User: A glutamate sits on a loop of my target, a DUF6922 domain-containing protein from the Chryseobacterium group, near a helix bearing a tyrosine. A nanobody is modelled against that patch.

Target sequence: MQKSSKLHPDFSKIPRFLFWDTDFDGIDWEKKYVAVIKRVFERGSDEAKSEIEQFYGKELVTMVLNSKSTKPMHLHINK

Starting nanobody: QVQLQESGGGLVQSGGSLRLSCAASRNDVRILIAGWYRQAPGNQRELVASISSEGTPLYVDSVKGRFTISRDIAENTVYLQMNSLNPEDTAVYYCKGRLLLRDSAESYWGKGTQVTVSS

In silico complex, binder last:
């Protein structure tokens, strides 16, 4: 019953400044979920973390956070 | 009514290989993020591999190098190639996918397929 039928997380809970280094409106939440999850859990509030868990599911979030992937969300700040 | 259906399970000897498939029941539904989960008797269901909507995979350490998750976007199908199987891989394997229908997306589970690895 609490599963979201959304194409993206609730933007009232995910502040845009977490993704200052990318085009927020261009984030593909189904392609870039590894980077999104890592960014939110590294820098986001408890509210943002909870929303990301609701959107992707706790199991996927846990897998991503336990992964040894070394590629953070790609930054465009020095371009 | 949208369903995910797994296929490809069965009995195989240790060291053997199996390929699982997961497909949606309708052609107006697109699989986005998907994953393979498994559940052995007496254990919690665990995610073992995931794949992004464009095909980027992620694995838990216990299956890295042995399992390959992949997808065919045109056929709207997700696969799990399982090589070098051992008895600890014995479980019911489930596909879970976020499915896009019209302008919304929701997660669906398949019914599971049994994989049994004999020693």
């Amino acid at each position: 019953m609490q599963k979201s039928s959304k194409l993206h997380p609730d933007f009232s809970k995910i502040p845009r400044f977490l993704f200052w280094d990318t085009d927020f409106d261009g984030i593909d939440w189904e392609k870039k979920y590894v980077a999104v999850i890592k960014r939110v859990f590294e820098r986001g509030s408890d509210e943002a973390k909870s929303e990301i868990e609701q959107f992707y599911g706790k199991e996927l979030v846990t897998m991503v956070l336990n992964s040894k992937s070394t590629k953070p969300m790609h930054l465009h700040i020095n371009k | 009514q949208v369903q995910l259906q797994e296929s490809g399970g069965g009995l195989v000897q240790s060291g053997g290989s199996l390929r699982l498939s997961c497909a949606a029941s309708r052609n107006d539904v697109r699989i986005l993020i998907a994953g393979w989960y498994r559940q052995a008797p007496g254990n919690q269901r665990e995610l073992v591999a995931s794949i992004s909507s464009e095909g980027t995979p992620l694995y838990v350490d216990s299956v890295k190098g042995r399992f390959t998750i992949s997808r065919d976007i045109a056929e709207n199908t997700v696969y799990l190639q399982m090589n070098s199987l051992n008895p600890e891989d014995t479980a019911v394997y489930y596909c879970k996918g976020r499915l896009l229908l019209r302008d919304s997306a929701e997660s669906y589970w398949g019914k599971g397929t049994q994989v049994t690895v004999s020693s």

Numbering is sequential along each chain, without an antibody scheme. What does the starting interface look like?

Model: Every structure and binding verdict here comes from computation, with nothing measured. The binder's CDR1, CDR2 and CDR3 all meet the glutamate, target E30, while CDR2 also hydrogen-bonds to the tyrosine, target Y33. Binder framework residues Y37, L47 and V60 rest against a helix carrying target E59, L60 and M63.

User: The first mutant combines L32Y in CDR1, T56D and L58E in CDR2, and L100Y in CDR3. L32 lies against target E30 and L58 against target M63, V64 and S67, while T56 grazes target Y33 and L100 target L7. What happens?

Model: The modelled interaction gets much weaker, and no reliable pose emerges. A charge beside the greasy target M63 and V64 may be costly, but the edits cannot be judged separately. The start remains the current lead.

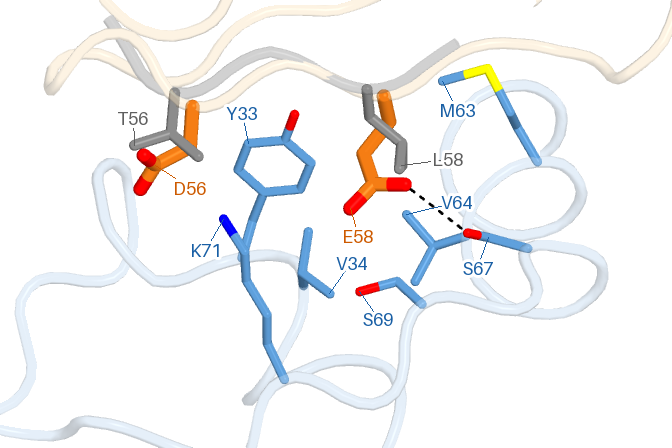
L58E and T56D near target Y33, M63 and V64, with old side chains gray, new ones orange and target residues blue. Each close-up shows one of several predicted models, with close polar atoms joined by dashes; a bond that most other predictions lack is treated as absent in the text.

User: What about L32R with I33L, both in CDR1? I33 packs against target E30, Y33 and Y56, and its backbone hydrogen-bonds to E30.

Model: Predicted binding weakens, so neither is kept. R32 forms salt bridges with target D28 and E30, and L33 additionally reaches target L60. However, binder S53 loses its backbone bond and packing with E30, which may outweigh those gains.

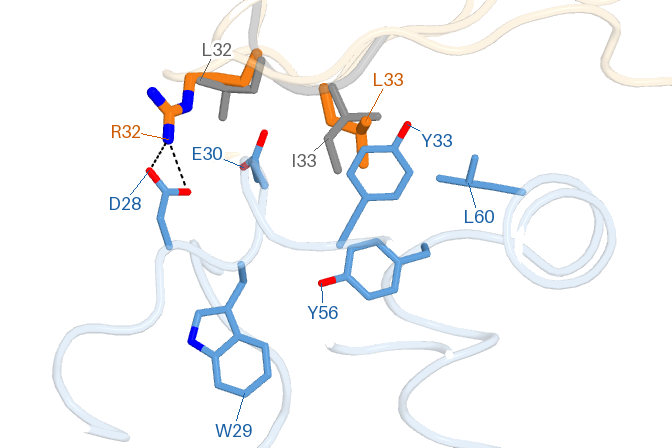
I33L and L32R beside target D28, E30, Y33 and L60.

User: Suppose S50D and S53W in CDR2 join D103V and A105K in CDR3. S50 hydrogen-bonds to target Y33, and S53 pairs backbones with target E30. D103 and A105 only brush the target's N-terminal stretch.

Model: This gives a much weaker modelled interaction, without a trustworthy pose, and is dropped. Charge or bulk may fit poorly where small serines meet the target, though no edit is isolated.

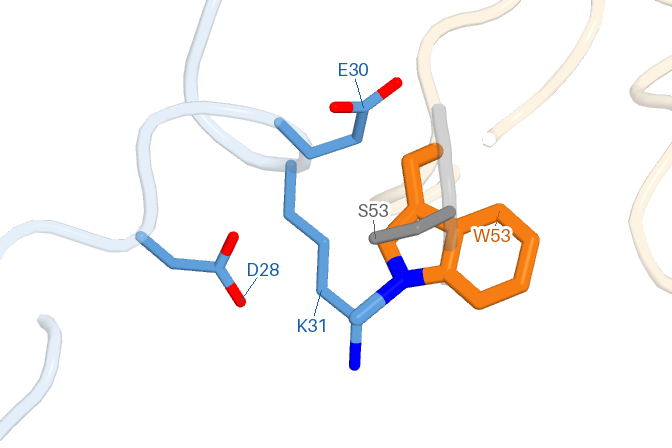
S53W near target D28, E30 and K31.

User: And Y59M alone? This CDR2 tyrosine hardly reaches target M63.

Model: The modelled interaction gets stronger, making this mutant the current lead. M59 has no lasting target contact, while binder E106 gains a hydrogen bond to target S5. The effect may be indirect, since local contacts do not explain it.

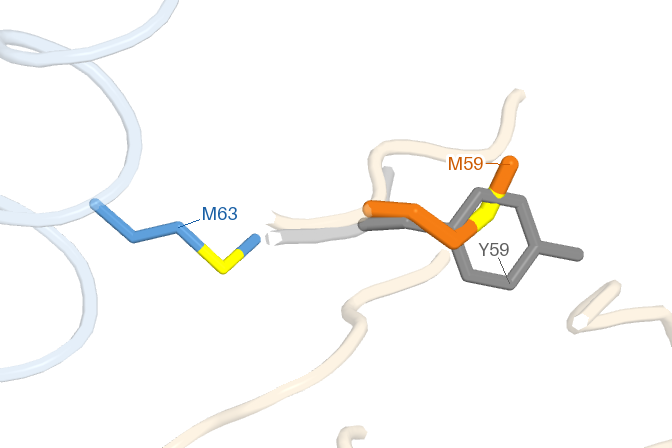
Y59M next to target M63.

User: E54D and E106D each shorten an acid. In CDR2, E54 rests on target K31 and salt-bridges to target K32. In CDR3, E106 salt-bridges to target K3 and hydrogen-bonds to target S5.

Model: Together they strengthen the modelled interaction, and both join the current lead. D54 still rests on K31, but D106 only skims target Q2 and K3. Both salt bridges disappear, so they seem dispensable, and the contacts leave the gain unexplained.

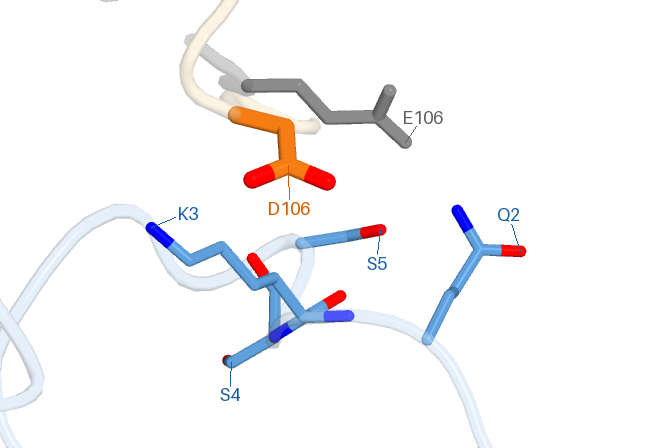
E106D beside target Q2, K3, S4 and S5.

User: How does L32R fare by itself, replacing the leucine that lies on target E30?

Model: The modelled interaction becomes much weaker than the current lead's. R32 still packs on E30 and forms a salt bridge with target D28. Opposite charges are not automatically a gain: exposed ion pairs compete with water, and the more compact leucine probably fits better.

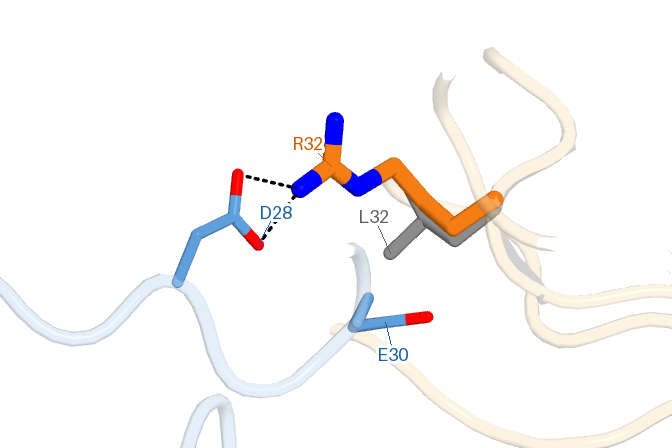
L32R with target D28 and E30.

User: Take L32F, I51N, L58I and D106G together. L32 contacts target E30, and L58 target M63, V64 and S67. I51 in CDR2 and D106 make only glancing contact.

Model: Predicted binding falls sharply, leaving no dependable pose, and the current lead stays. The phenylalanine could crowd the target loop, or losing the hydrophobic I51 could unsettle CDR2, but these remain guesses.

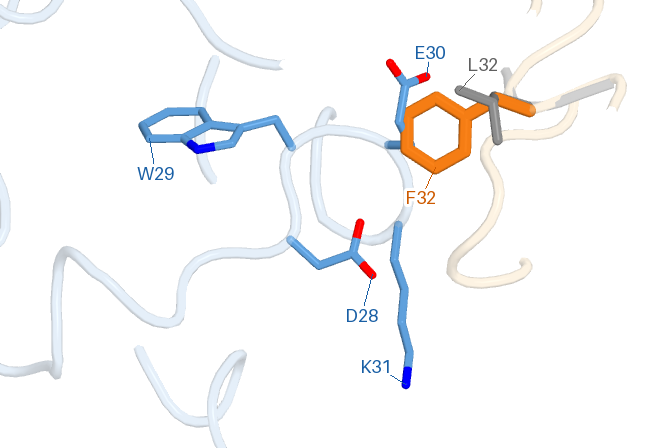
L32F laid onto the earlier design's pose, near target D28, W29, E30 and K31.

User: What of D54M, T56V, L58F and K96H? D54 sits on target K31, T56 brushes target Y33, and L58 covers target M63, V64 and S67. K96 in CDR3 has no stable contact.

Model: The modelled interaction is far weaker, with no credible pose, so none carries forward. CDR2 becomes greasier and loses an acid beside a target lysine, and either change might contribute.

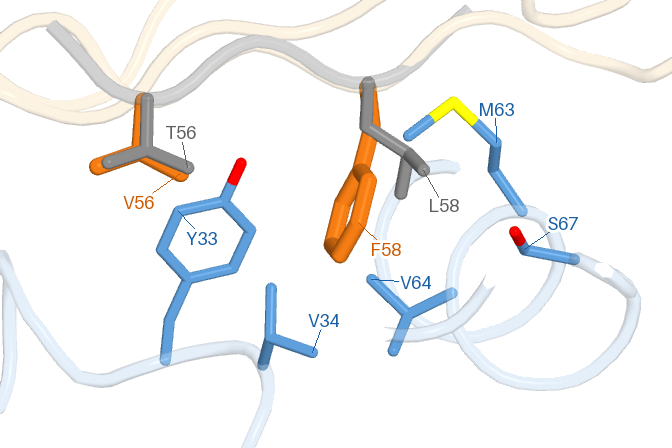
L58F and T56V near target Y33, M63, V64 and S67.

User: S107D adds an acid to CDR3, where the serine has no persistent target contact. Does it help?

Model: On its own it makes the modelled interaction much weaker and is set aside. D107 salt-bridges to target K6, and binder R98 gains a hydrogen bond to the backbone of target F55. Meanwhile, binder S53 loses its hydrogen bonds and packing with target E30, suggesting a costly shift in how the nanobody sits.

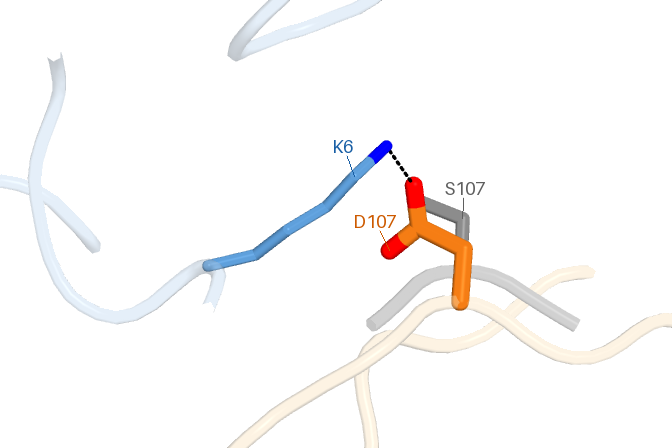
S107D and target K6.

User: What if L32K and I33R make CDR1 basic? Both old residues touch target E30, and I33 also meets target Y33 and Y56.

Model: A much weaker modelled interaction results, and the current lead holds. K32 packs on E30, while R33 salt-bridges to it and hydrogen-bonds to the backbone of target F55. Position 33 loses its backbone bond to E30, however, and binder R98 stops packing on F55. The space among the target's tyrosines probably prefers an uncharged side chain.

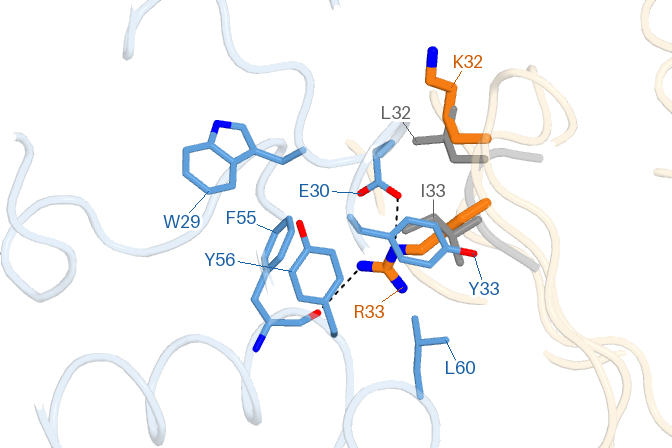
I33R and L32K among target E30, Y33, F55 and Y56.

User: Consider S50G with R98N. S50 hydrogen-bonds to target Y33. R98 in CDR3 salt-bridges to target E30, packs on target F55 and hydrogen-bonds to the backbone of target K6.

Model: The modelled interaction weakens greatly, no convincing pose remains, and the pair is discarded. Glycine has no hydroxyl, and asparagine lacks arginine's reach and charge, so either loss could be responsible.

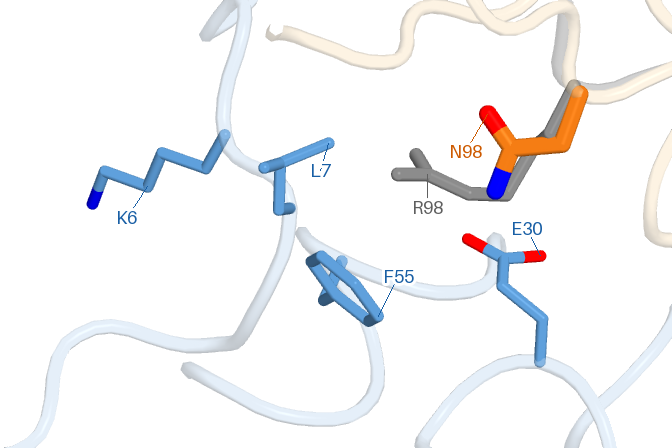
R98N laid onto the earlier design's pose, near target K6, L7, E30 and F55.

User: Now I33L, P57A, L58V and S107D come together. I33 meets target E30, Y33 and Y56, and L58 meets target M63, V64 and S67. Neither P57 in CDR2 nor S107 holds a steady contact.

Model: Here the modelled interaction gets stronger, and all four enter the current lead. L33 extends to target L60, V58 trades S67 for Y33, A57 grazes Y33, and D107 salt-bridges to target K6. Binder S50 now packs on Y33 and S52 on E30. Binder S53 swaps its backbone pairing with E30 for a different hydrogen bond to it, and binder Y37 leaves target E59.

Closer packing around Y33 may explain the gain, but no single edit earns the credit. I33L and S107D both appeared in mutants predicted to be weaker, so context seems to matter.

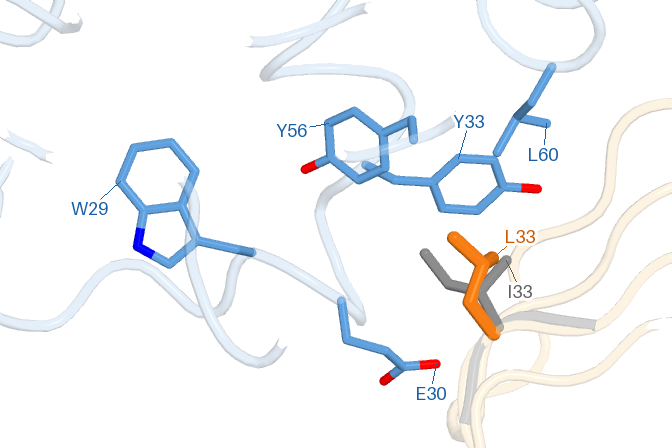
I33L among target E30, Y33, Y56 and L60.

User: How about S52G and D54N in CDR2, with S104P and D107F in CDR3? S52 nestles against target E30, K31 and Y33, and D54 against K31. S104 skims target S5, and D107 pairs with target K6.

Model: That leaves the modelled interaction much weaker, so the current lead stands. N54 keeps its K31 contact, but G52, P104 and F107 scarcely touch the target, and the K6 salt bridge is gone. Binder S53 regains backbone pairing with E30 but loses its other bonds to it, while binder L33 stops packing there. Looser packing around E30 plausibly contributes.

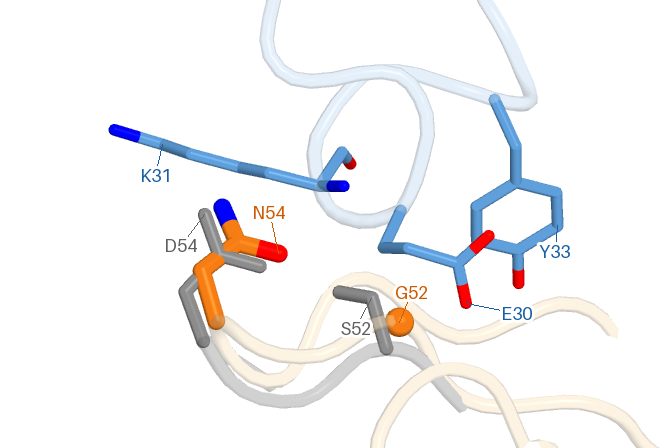
S52G and D54N near target E30, K31 and Y33.

User: And S53D with S104P? S53 hydrogen-bonds to target E30 through both backbone and side chain, while S104 just brushes target S5.

Model: The modelled interaction weakens sharply, with no reliable pose, and neither is retained. An aspartate could repel E30, although the proline might also distort CDR3.

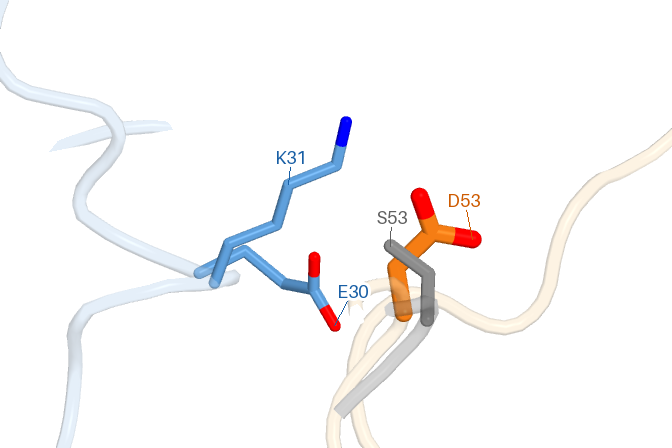
S53D laid onto the earlier design's pose, beside target E30 and K31.

User: A105Y and D107Y put rings into CDR3. A105 rests on target L7, and D107 salt-bridges to target K6. What follows?

Model: The modelled interaction comes out weaker, leaving the current lead unchanged. Y105 packs against target K6, L7 and F55, and Y107 hydrogen-bonds to the backbone of target Y56. But the salt bridge goes, binder R98 loses its bond to K6's backbone, and binder V58 leaves target Y33. The rings may displace more useful contacts than they add.

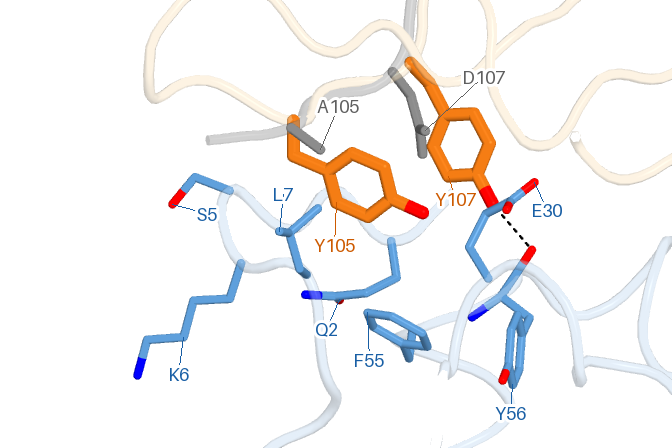
A105Y and D107Y near target K6, L7, F55 and Y56.

User: What does S53M do alone, replacing the serine that hydrogen-bonds to target E30?

Model: It weakens the modelled interaction and is not kept. M53 retains the backbone bond and packs on E30, but the side-chain bond vanishes and binder S52 loses contact with target K31. A small hydroxyl probably suits this spot better than a long nonpolar chain.

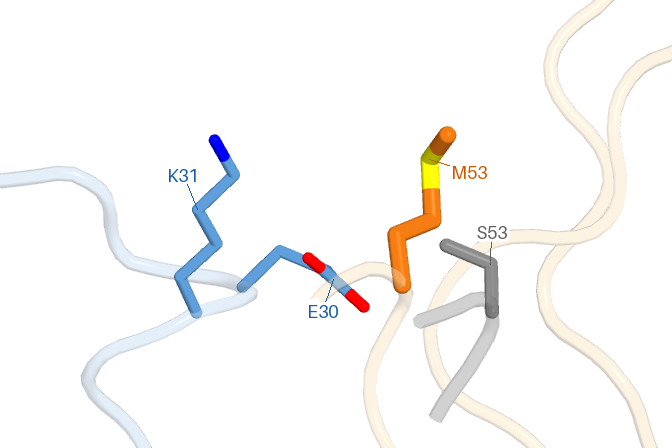
S53M beside target E30 and K31.

User: Which design is best overall?

Model: The one carrying I33L, E54D, P57A, L58V, Y59M, E106D and S107D. Its predicted interface is confident, and its modelled interaction is much stronger than the start's.

Final nanobody: QVQLQESGGGLVQSGGSLRLSCAASRNDVRILLAGWYRQAPGNQRELVASISSDGTAVMVDSVKGRFTISRDIAENTVYLQMNSLNPEDTAVYYCKGRLLLRDSADDYWGKGTQVTVSS

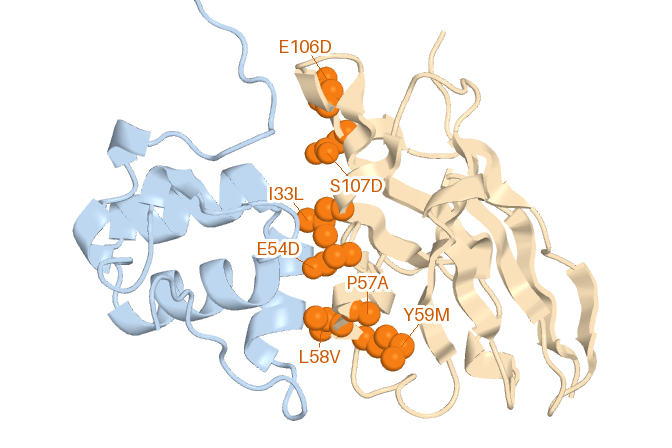
The whole final complex, with the target pale blue, the binder pale orange and side chains that differ from the start as orange spheres.

User: So what does this target want from a binder?

Model: The predictions favor a close fit around target E30 and Y33. That means leucine at binder position 32, an aliphatic residue at 33, and small hydroxyl-bearing residues at 50, 52, 53 and 56, with serine 53 hydrogen-bonding to E30. Binder L47, V58 and V60 supply nonpolar cover for the helix around target M63, and D54 rests on target K31. In CDR3, R98 reaches target K6 and F55, L100 and A105 meet target L7, and D106 and D107 pair with K6, though D107 is favored only alongside its companion edits.

The predictions disfavor arginine at binder position 32 and methionine at 53. Less certainly, since they come in combinations, they also disfavor a basic residue at 33, acids or rings at 53 and 58, and rings at 105 and 107. Above all, they argue against adding a salt bridge at the expense of the fit around target E30.